Engineer: The target is a SinR family protein from Alphaproteobacteria, possibly a single domain of it, and the starting design is an 84-residue minibinder.

Target: MSYMIGYDLNREGENYSKKDAALRKHIKEKYPTYWAHLDSTFIVVTDLSAKQIRDDLLPFIDDNDELLVAKLSGEGAWRGFSESGSKWLKDHL

Starting design: MTVEVEIDENGTVIIENGDLEISFAPDVSSSTIIATFVAAVKDSVDDRVVARAALLLARLLRGRRRRRARIRIDARNEIIVEED

Predicted starting complex, target first:
Amino acid sequence: MSYMIGYDLNREGENYSKKDAALRKHIKEKYPTYWAHLDSTFIVVTDLSAKQIRDDLLPFIDDNDELLVAKLSGEGAWRGFSESGSKWLKDHL
Amino acid sequence: MTVEVEIDENGTVIIENGDLEISFAPDVSSSTIIATFVAAVKDSVDDRVVARAALLLARLLRGRRRRRARIRIDARNEIIVEED
């Protein structure tokens, strides 16, 4: 099943870069079939539920941060991506 | 143009193409990965270089899960392979 993960980390703290790097590293390690291109956005393929993905990511999220996990239906439309980015989406959405 | 493929020790394959990063779990077929790599490079690189790079990637994918490897095509259309 494919999911979109979107997040918004508070940039005012001096630790923003470390928090962003840690979150991205965890997503990539935990969900090894992924697509990353748009800012603060991942598309991942997993057997976990949206709630399970959210709970897995909560350790990286502070009170001032925002997180959304949404299951994708498999239908998508897009513009402006490279052919390889588009092929990944066609193959895995 | 910078396109790079990394194969990690677990068999995960990552293709980086500019700001795009896409990844394939170890159970995703080599044919899918190779076709996606060709899609990344075919419009920017001579067909002969694409064919050679695809064959090298296929060889590296045969060693998947045993060792790390990287293949990239640099700005001069030269193929660079690194194996651990």
């Amino acid at each position: 099943m494919s999911y979109m993960i979107g997040y918004d980390l508070n940039r005012e703290g001096e630790n923003y870069s470390k928090k962003d790097a840690a979150l991205r590293k965890h997503i990539k390690e935990k969900y090894p079939t992924y697509w990353a291109h748009l800012d603060s956005t991942f598309i991942v393929v997993t057997d976990l539920s949206a709630k399970q993905i959210r709970d897995d990511l909560l350790p990286f999220i502070d009170d001032n941060d925002e997180l959304l996990v949404a299951k994708l239906s498999g239908e998508g439309a897009w513009r402006g991506f490279s052919e390889s980015g588009s092929k990944w989406l066609k193959d895995h959405l | 143009m910078t396109v790079e493929v990394e194969i990690d020790e677990n068999g995960t394959v990552i293709i980086e193409n500019g700001d795009l990063e896409i990844s394939f779990a170890p159970d995703v077929s080599s044919s899918t990965i190779i076709a996606t790599f060709v899609a990344a490079v075919k419009d920017s690189v001579d067909d002969r270089v694409v064919a050679r790079a695809a064959l090298l990637l296929a060889r590296l994918l045969r060693g998947r899960r045993r060792r790390r490897a990287r293949i990239r095509i640099d700005a001069r259309n030269e193929i660079i392979v690194e194996e651990d």

Where do they meet?

Analyst: The target's site includes strand residues Thr33 to Ala36, loop residues Pro32, His37 and Ser82, and helical residues Lys28, Glu83, Ser84, Gly85, Lys87, Trp88, Asp91 and His92. The binder's third strand pairs with that strand, with its first helix alongside. Every structure and outcome here is a prediction, not a measurement. Each variant is compared with the best design so far, the reference.

Engineer: Is the binder's Ser23→Val predicted to bind better, worse or the same?

Analyst: Much worse. Ser23, in the third strand, pairs its backbone with the target's Tyr34, rests against that residue, and hydrogen-bonds to Pro32 and Trp88. The variant has no reliable placement, so its contacts are unknown. A branched side chain may crowd this closely paired stretch.

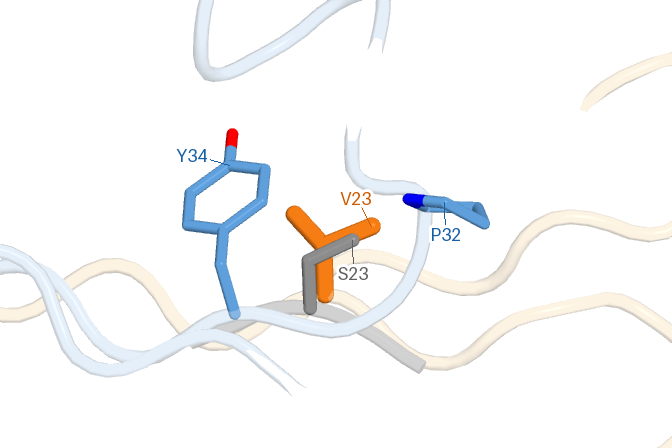
Ser23→Val near the target's Pro32 and Tyr34, with the old side chain gray, the new one orange and target residues blue. Each close-up shows one of several predicted models, with close polar atoms joined by dashes; a bond that most other predictions lack is treated as absent in the text.

Engineer: Is predicted binding stronger or weaker with Glu21→Asp?

Analyst: Neither; about equal. The shorter acid in the third strand keeps the salt bridge to the target's Lys28, the hydrogen bond and packing with Tyr34, and the backbone pairing with Ala36. It loses packing against Lys28, while the binder's Leu20 gains the target's Ser84. Either acid seems to serve.

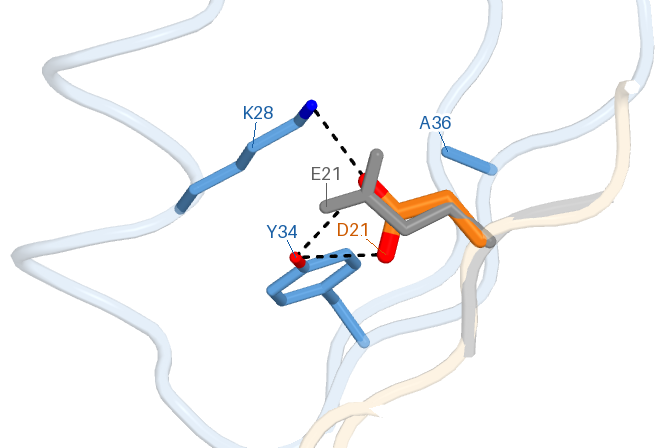
Glu21→Asp with the target's Lys28, Tyr34 and Ala36.

Engineer: Where do the predictions put Asp19→Met, Phe24→Leu, Val28→Glu and Ala39→His together?

Analyst: Far behind the reference, with no dependable bound structure. In the reference, strand residue Phe24 lies against the target's Trp88 and His92, and helical Ala39 against its Glu83 and Ser84. Loop residues Asp19 and Val28 only graze the target. Lost aromatic packing or crowding by histidine could matter, but no substitution is isolated.

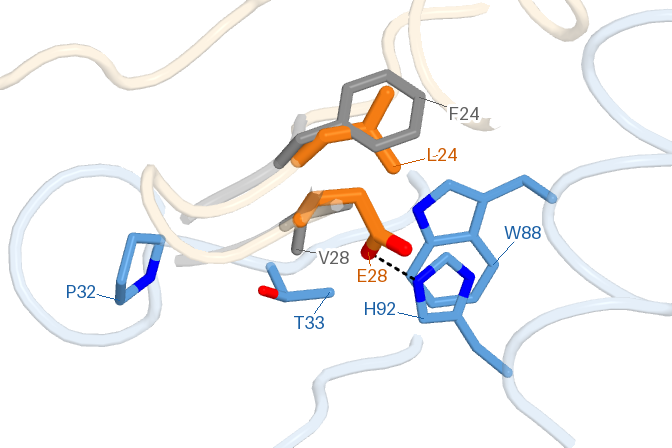
Phe24→Leu and Val28→Glu with the target's Pro32, Thr33, Trp88 and His92.

Engineer: Up, down or flat: what do Asp19→Glu and Phe24→Tyr do to predicted binding?

Analyst: Down, and the docking becomes uncertain. Tyrosine keeps the ring but adds a hydroxyl, which may sit poorly by the target's Trp88 and His92. The longer acid at binder position 19, near the target's Ala36 and His37, could also be responsible.

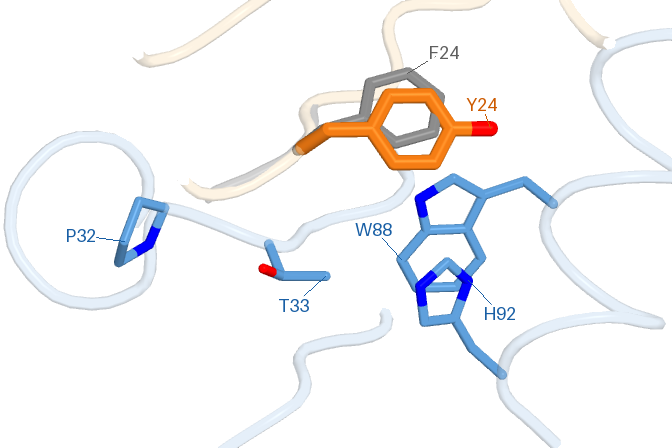
Phe24→Tyr with the target's Pro32, Thr33, Trp88 and His92.

Engineer: Is Ile22→Val expected to bind better, worse or the same?

Analyst: About the same. Ile22, in the third strand, nestles against the target's Trp35, Ser84 and Trp88. Valine keeps both tryptophans and gives up Ser84, which the binder's Leu20 picks up. Nonpolar contact with the rings is probably what counts most.

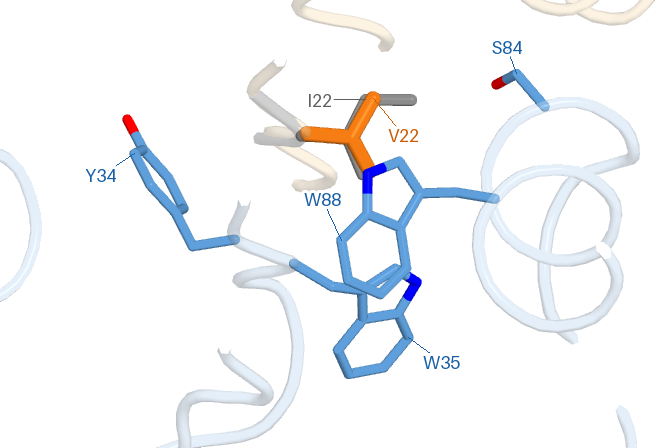
Ile22→Val with the target's Tyr34, Trp35, Ser84 and Trp88.

Engineer: Is modelled binding stronger or weaker with Ile14→Phe, Phe24→Leu, Ala25→Leu and Ala39→Ser?

Analyst: Much weaker, with no trustworthy pose. Ile14, in the second strand, only skims the target's Tyr34, while loop residue Ala25 touches its Pro32 and bonds through the backbone to Thr33. Both grow, Phe24 loses its ring, and position 39 turns polar beside the target's Glu83 and Ser84. Any of these could contribute.

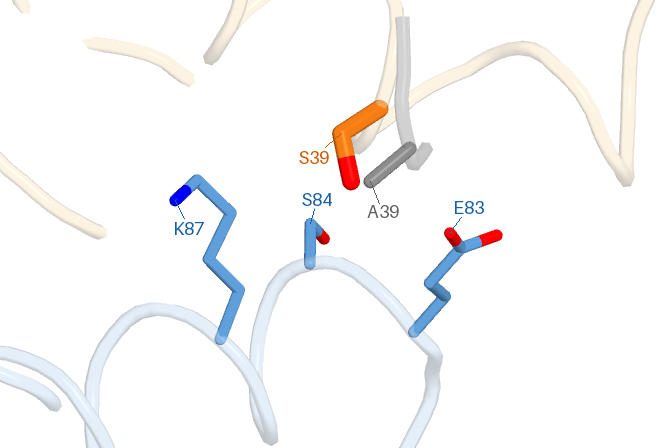
Ala39→Ser with the target's Glu83, Ser84 and Lys87.

Engineer: Where does Ala35→Val stand in predicted binding?

Analyst: Far behind the reference, and it cannot be placed reliably. Ala35, in the first helix, only brushes the target's Lys87, so the contacts don't explain this. Valine may be too bulky here, and its branching suits helices poorly.

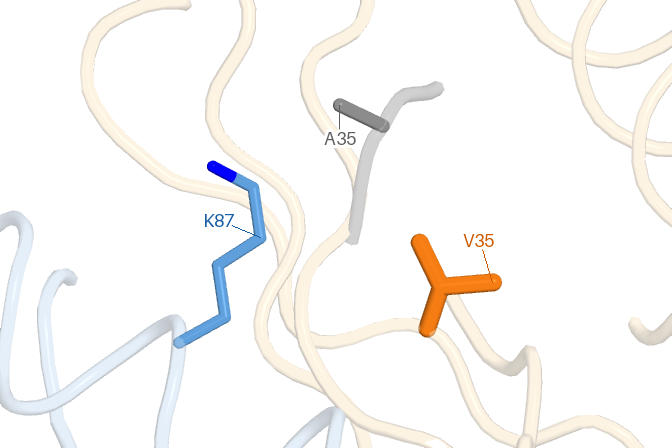
Ala35→Val near the target's Lys87, with the variant overlaid on the earlier design's pose.

Engineer: Does predicted binding go up, down or stay flat with Asn17→Met and Ser23→Val?

Analyst: Sharply down, with no settled pose. Methionine cannot reproduce the hydrogen bond from Asn17, in the second strand, to the target's Ser84. But Ser23→Val alone causes a large drop, so this says little about position 17.

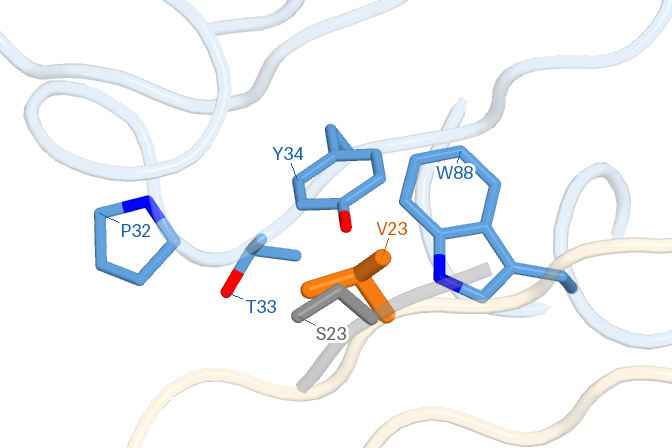
Ser23→Val with the target's Pro32, Thr33, Tyr34 and Trp88, overlaid on the earlier design's pose.

Engineer: Is Asp19→Phe predicted to be better, worse or the same?

Analyst: Worse, and its placement is doubtful. Asp19 has only slight contact with the target's Ala36 and His37, which doesn't account for the loss. Aspartate often suits tight turns, so the binder's own loop may prefer it to a large ring.

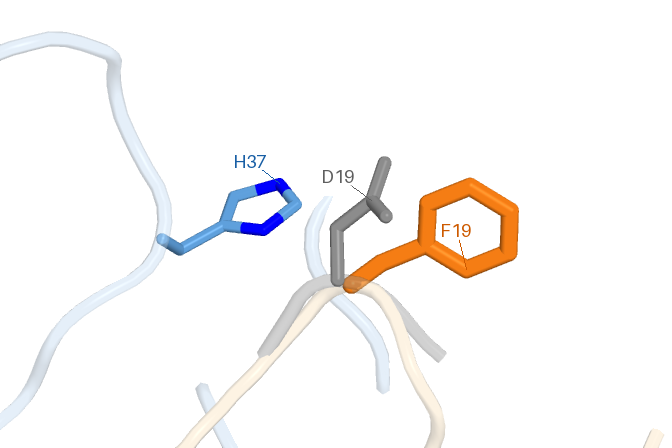
Asp19→Phe beside the target's His37.

Engineer: Stronger or weaker predicted binding for Ala25→Gly?

Analyst: Much stronger. Removing the methyl group in this loop ends its packing against the target's Pro32. Gly25 keeps the backbone bond to the target's Thr33 and takes over from Phe24 in bonding to Pro32's backbone. Glycine's small size and flexibility may let the end of the strand settle more comfortably. This variant becomes the reference.

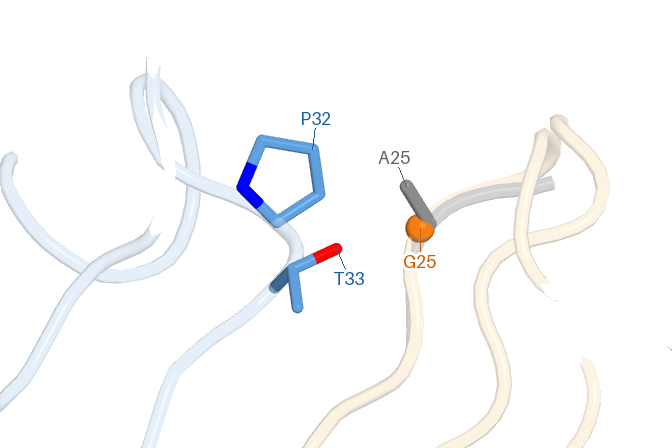
Ala25→Gly with the target's Pro32 and Thr33.

Engineer: Where does Ser23→Gly stand against that reference in the predictions?

Analyst: Level with it, so it isn't kept. Glycine retains the backbone bonds to the target's Tyr34 and Trp88 but loses serine's bond to Pro32 and its packing on Tyr34. The binder's Thr12 now touches Pro32, Phe24 regains its backbone bond there, and Ile22 loses the target's Ser84. The hydroxyl looks dispensable, which suggests that valine's problem is its bulk.

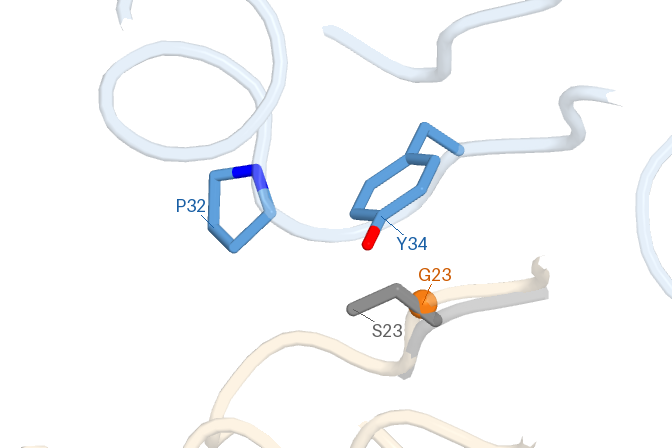
Ser23→Gly with the target's Pro32 and Tyr34.

Engineer: Up, down or flat for predicted binding with Val28→Glu and Ala35→Gly?

Analyst: Up. Val28 merely grazes the target's Thr33 and His92, whereas glutamate reaches from the loop to hydrogen-bond with His92. Gly35, like alanine, only brushes the target's Lys87. The new bond is a plausible cause, but extra room at position 35 could help too, and Glu28 also appears in an earlier, much weaker combination. Both substitutions enter the reference.

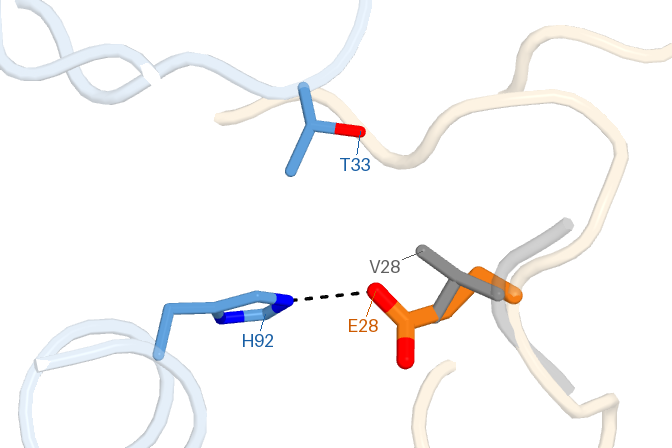
Val28→Glu with the target's Thr33 and His92.

Engineer: Are Ile22→Leu, Ser23→Gly, Val38→Ile and Lys42→Arg together predicted to be better, worse or the same?

Analyst: Better. Leu22 keeps the target's Trp35, Ser84 and Trp88 and adds Gly85, perhaps filling that hollow more fully. Gly23 preserves its backbone bonds, and Phe24 again bonds to the target's Pro32. Arg42, in a loop, maintains lysine's salt bridge to the target's Glu83, while helical position 38 has no lasting target contact either way. The credit can't be divided, and all four are carried forward.

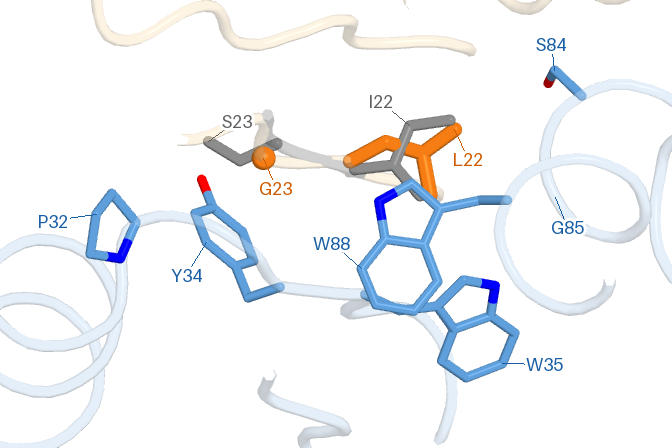
Ile22→Leu and Ser23→Gly with the target's Pro32, Tyr34, Trp35, Ser84, Gly85 and Trp88.

Engineer: Is Asp43→Glu expected to bind more strongly or more weakly?

Analyst: Neither; about equal. Either acid in this loop puts a negative charge near the target's Glu83, so any repulsion presumably remains. Asp43 stays.

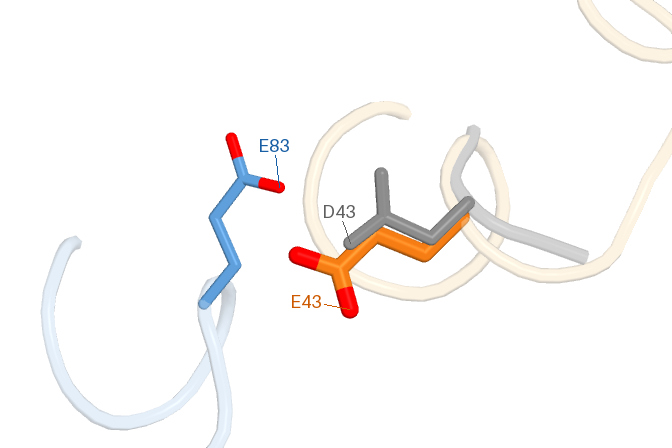
Asp43→Glu beside the target's Glu83.

Engineer: Where do the predictions place Leu20→Gly, Glu21→Leu, Thr32→Asp and Arg42→Asn?

Analyst: Far behind the reference. Gly20 gives up leucine's packing against the target's Trp35, His37 and Gly85. Leu21 keeps the backbone pairing with Ala36 but loses the target's Lys28 and Tyr34. Asn42 drops the salt bridge to Glu83, and Asp32, in the first helix, brings a like charge near the target's Asp91. The binder's Asp19 gains contact with the target's His37 and hydrogen bonds to Ser82, apparently too little to offset the combined losses.

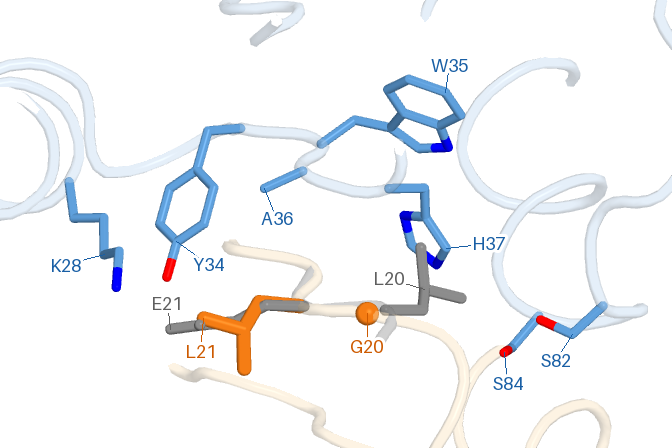
Glu21→Leu and Leu20→Gly with the target's Lys28, Tyr34, Trp35, Ala36, His37, Ser82 and Ser84.

Engineer: Is predicted binding up, down or flat with Asn17→Gln?

Analyst: Flat. In the current reference, Asn17 only skims the target's Ser82 and Ser84. The longer glutamine hydrogen-bonds to Ser84, but such a bond may do little more than replace one to water. Asn17 stays.

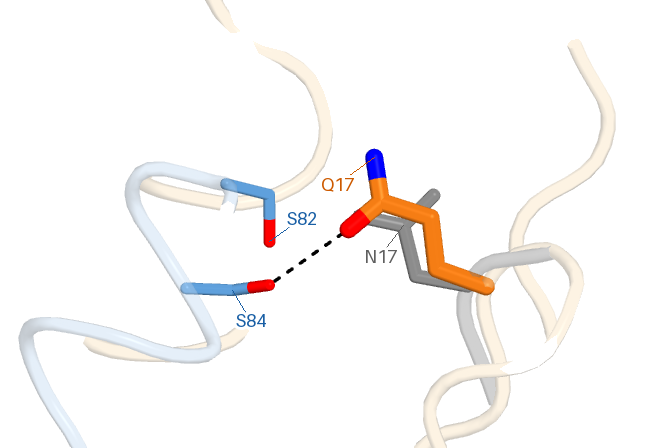
Asn17→Gln with the target's Ser82 and Ser84.

Engineer: Is modelled binding better, worse or the same with Leu20→Ile, Leu22→Asn, Phe24→Leu and Gly25→Ala?

Analyst: Much worse. Ile20 trades the target's Trp35 for Phe81 and Ser82. Polar Asn22 retains only Trp88, and Leu24 loses His92. Ala25 restores the methyl against the target's Pro32, reversing an earlier large gain. The binder's Ala39 picks up the target's Lys87, but the strand's nonpolar face is depleted, which probably adds to the loss.

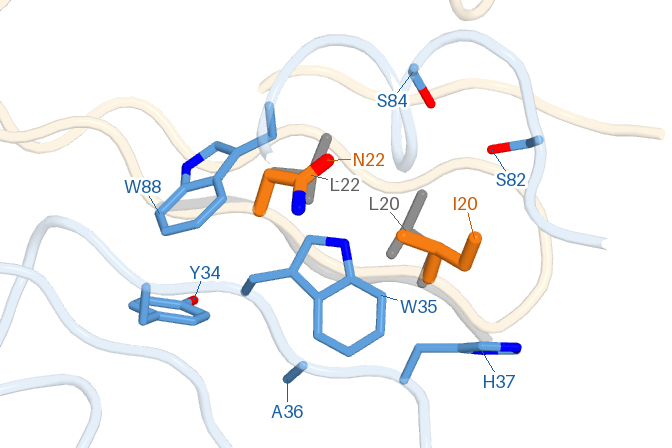
Leu20→Ile and Leu22→Asn with the target's Tyr34, Trp35, Ala36, His37, Ser82, Ser84 and Trp88.

Engineer: Stronger or weaker in the predictions: Phe24→Asn with Ala40→Asn?

Analyst: Much weaker. Asn24 keeps the backbone bond to the target's Pro32 but no longer lies against Trp88 or His92. Asn40, in the first helix, goes from grazing the target's Ser84 to touching and hydrogen-bonding with it, and the binder's Pro26 meets Pro32. Losing the ring is the likelier cause, though it isn't isolated.

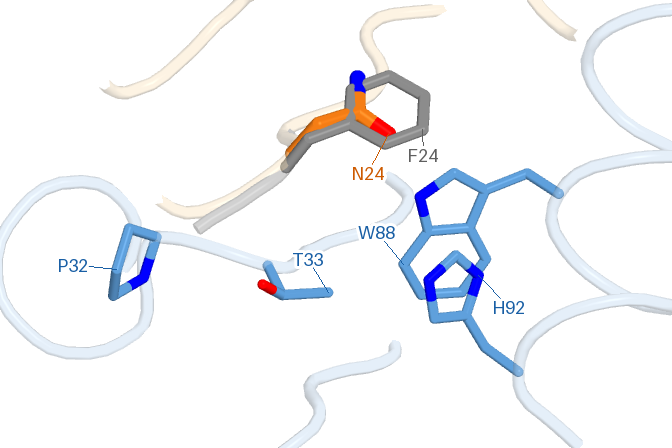
Phe24→Asn with the target's Pro32, Thr33, Trp88 and His92.

Engineer: Where does Arg52→Ile stand in predicted binding?

Analyst: Level with the reference. Neither residue makes sustained target contact from the second helix, which probably explains the indifference. Arg52 stays.

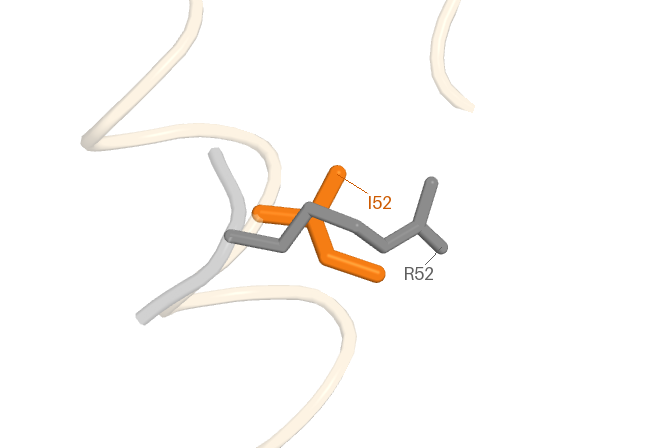
Arg52→Ile, with no target residue close enough to draw.

Engineer: Which design is best overall?

Analyst: The one carrying Ile22→Leu, Ser23→Gly, Ala25→Gly, Val28→Glu, Ala35→Gly, Val38→Ile and Lys42→Arg. It is predicted to bind far better than the start, with a confidently modelled interface.

Final design: MTVEVEIDENGTVIIENGDLELGFGPDESSSTIIGTFIAAVRDSVDDRVVARAALLLARLLRGRRRRRARIRIDARNEIIVEED

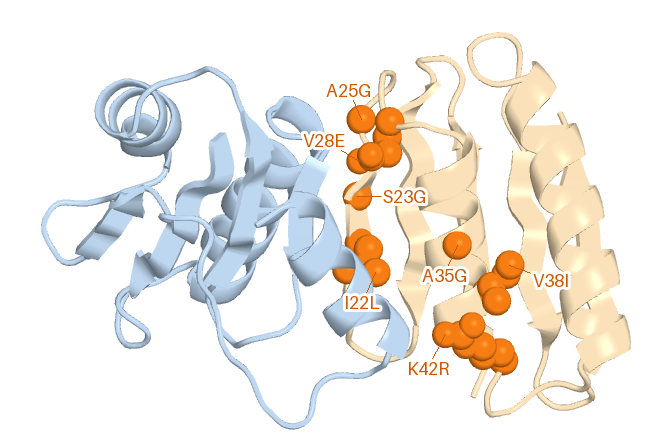
The whole final complex, with the target pale blue, the binder pale orange and side chains that differ from the start as orange spheres.

Engineer: What does this target want from a binder?

Analyst: The predictions favor a strand that pairs with the target's backbone from Pro32 to Ala36, with binder positions 20 to 25 carrying the interface. They favor leucine at 20 and an aliphatic residue at 22 against the target's Trp35 and neighbors, and phenylalanine at 24 against its Trp88 and His92. Position 21 suits either acid, facing the target's Lys28 and Tyr34. Position 23 accepts serine or glycine, and glycine at 25 is the clearest single gain.

Around that strand, the favored design has Glu28 reaching the target's His92, a positive residue at 42 for its Glu83, a small residue at 35, and Thr36 and Ala39 resting against its Ser84. Support for several of these choices comes only from combined substitutions or from the modelled contacts.

The predictions disfavor valine at 23 or 35 and phenylalanine at 19. Every variant that replaces Phe24 also falls behind, as do those that strip nonpolar contact from 20 or 22, though always alongside other substitutions. An extra hydrogen bond at the rim appears to be no substitute for a snug, well-packed strand.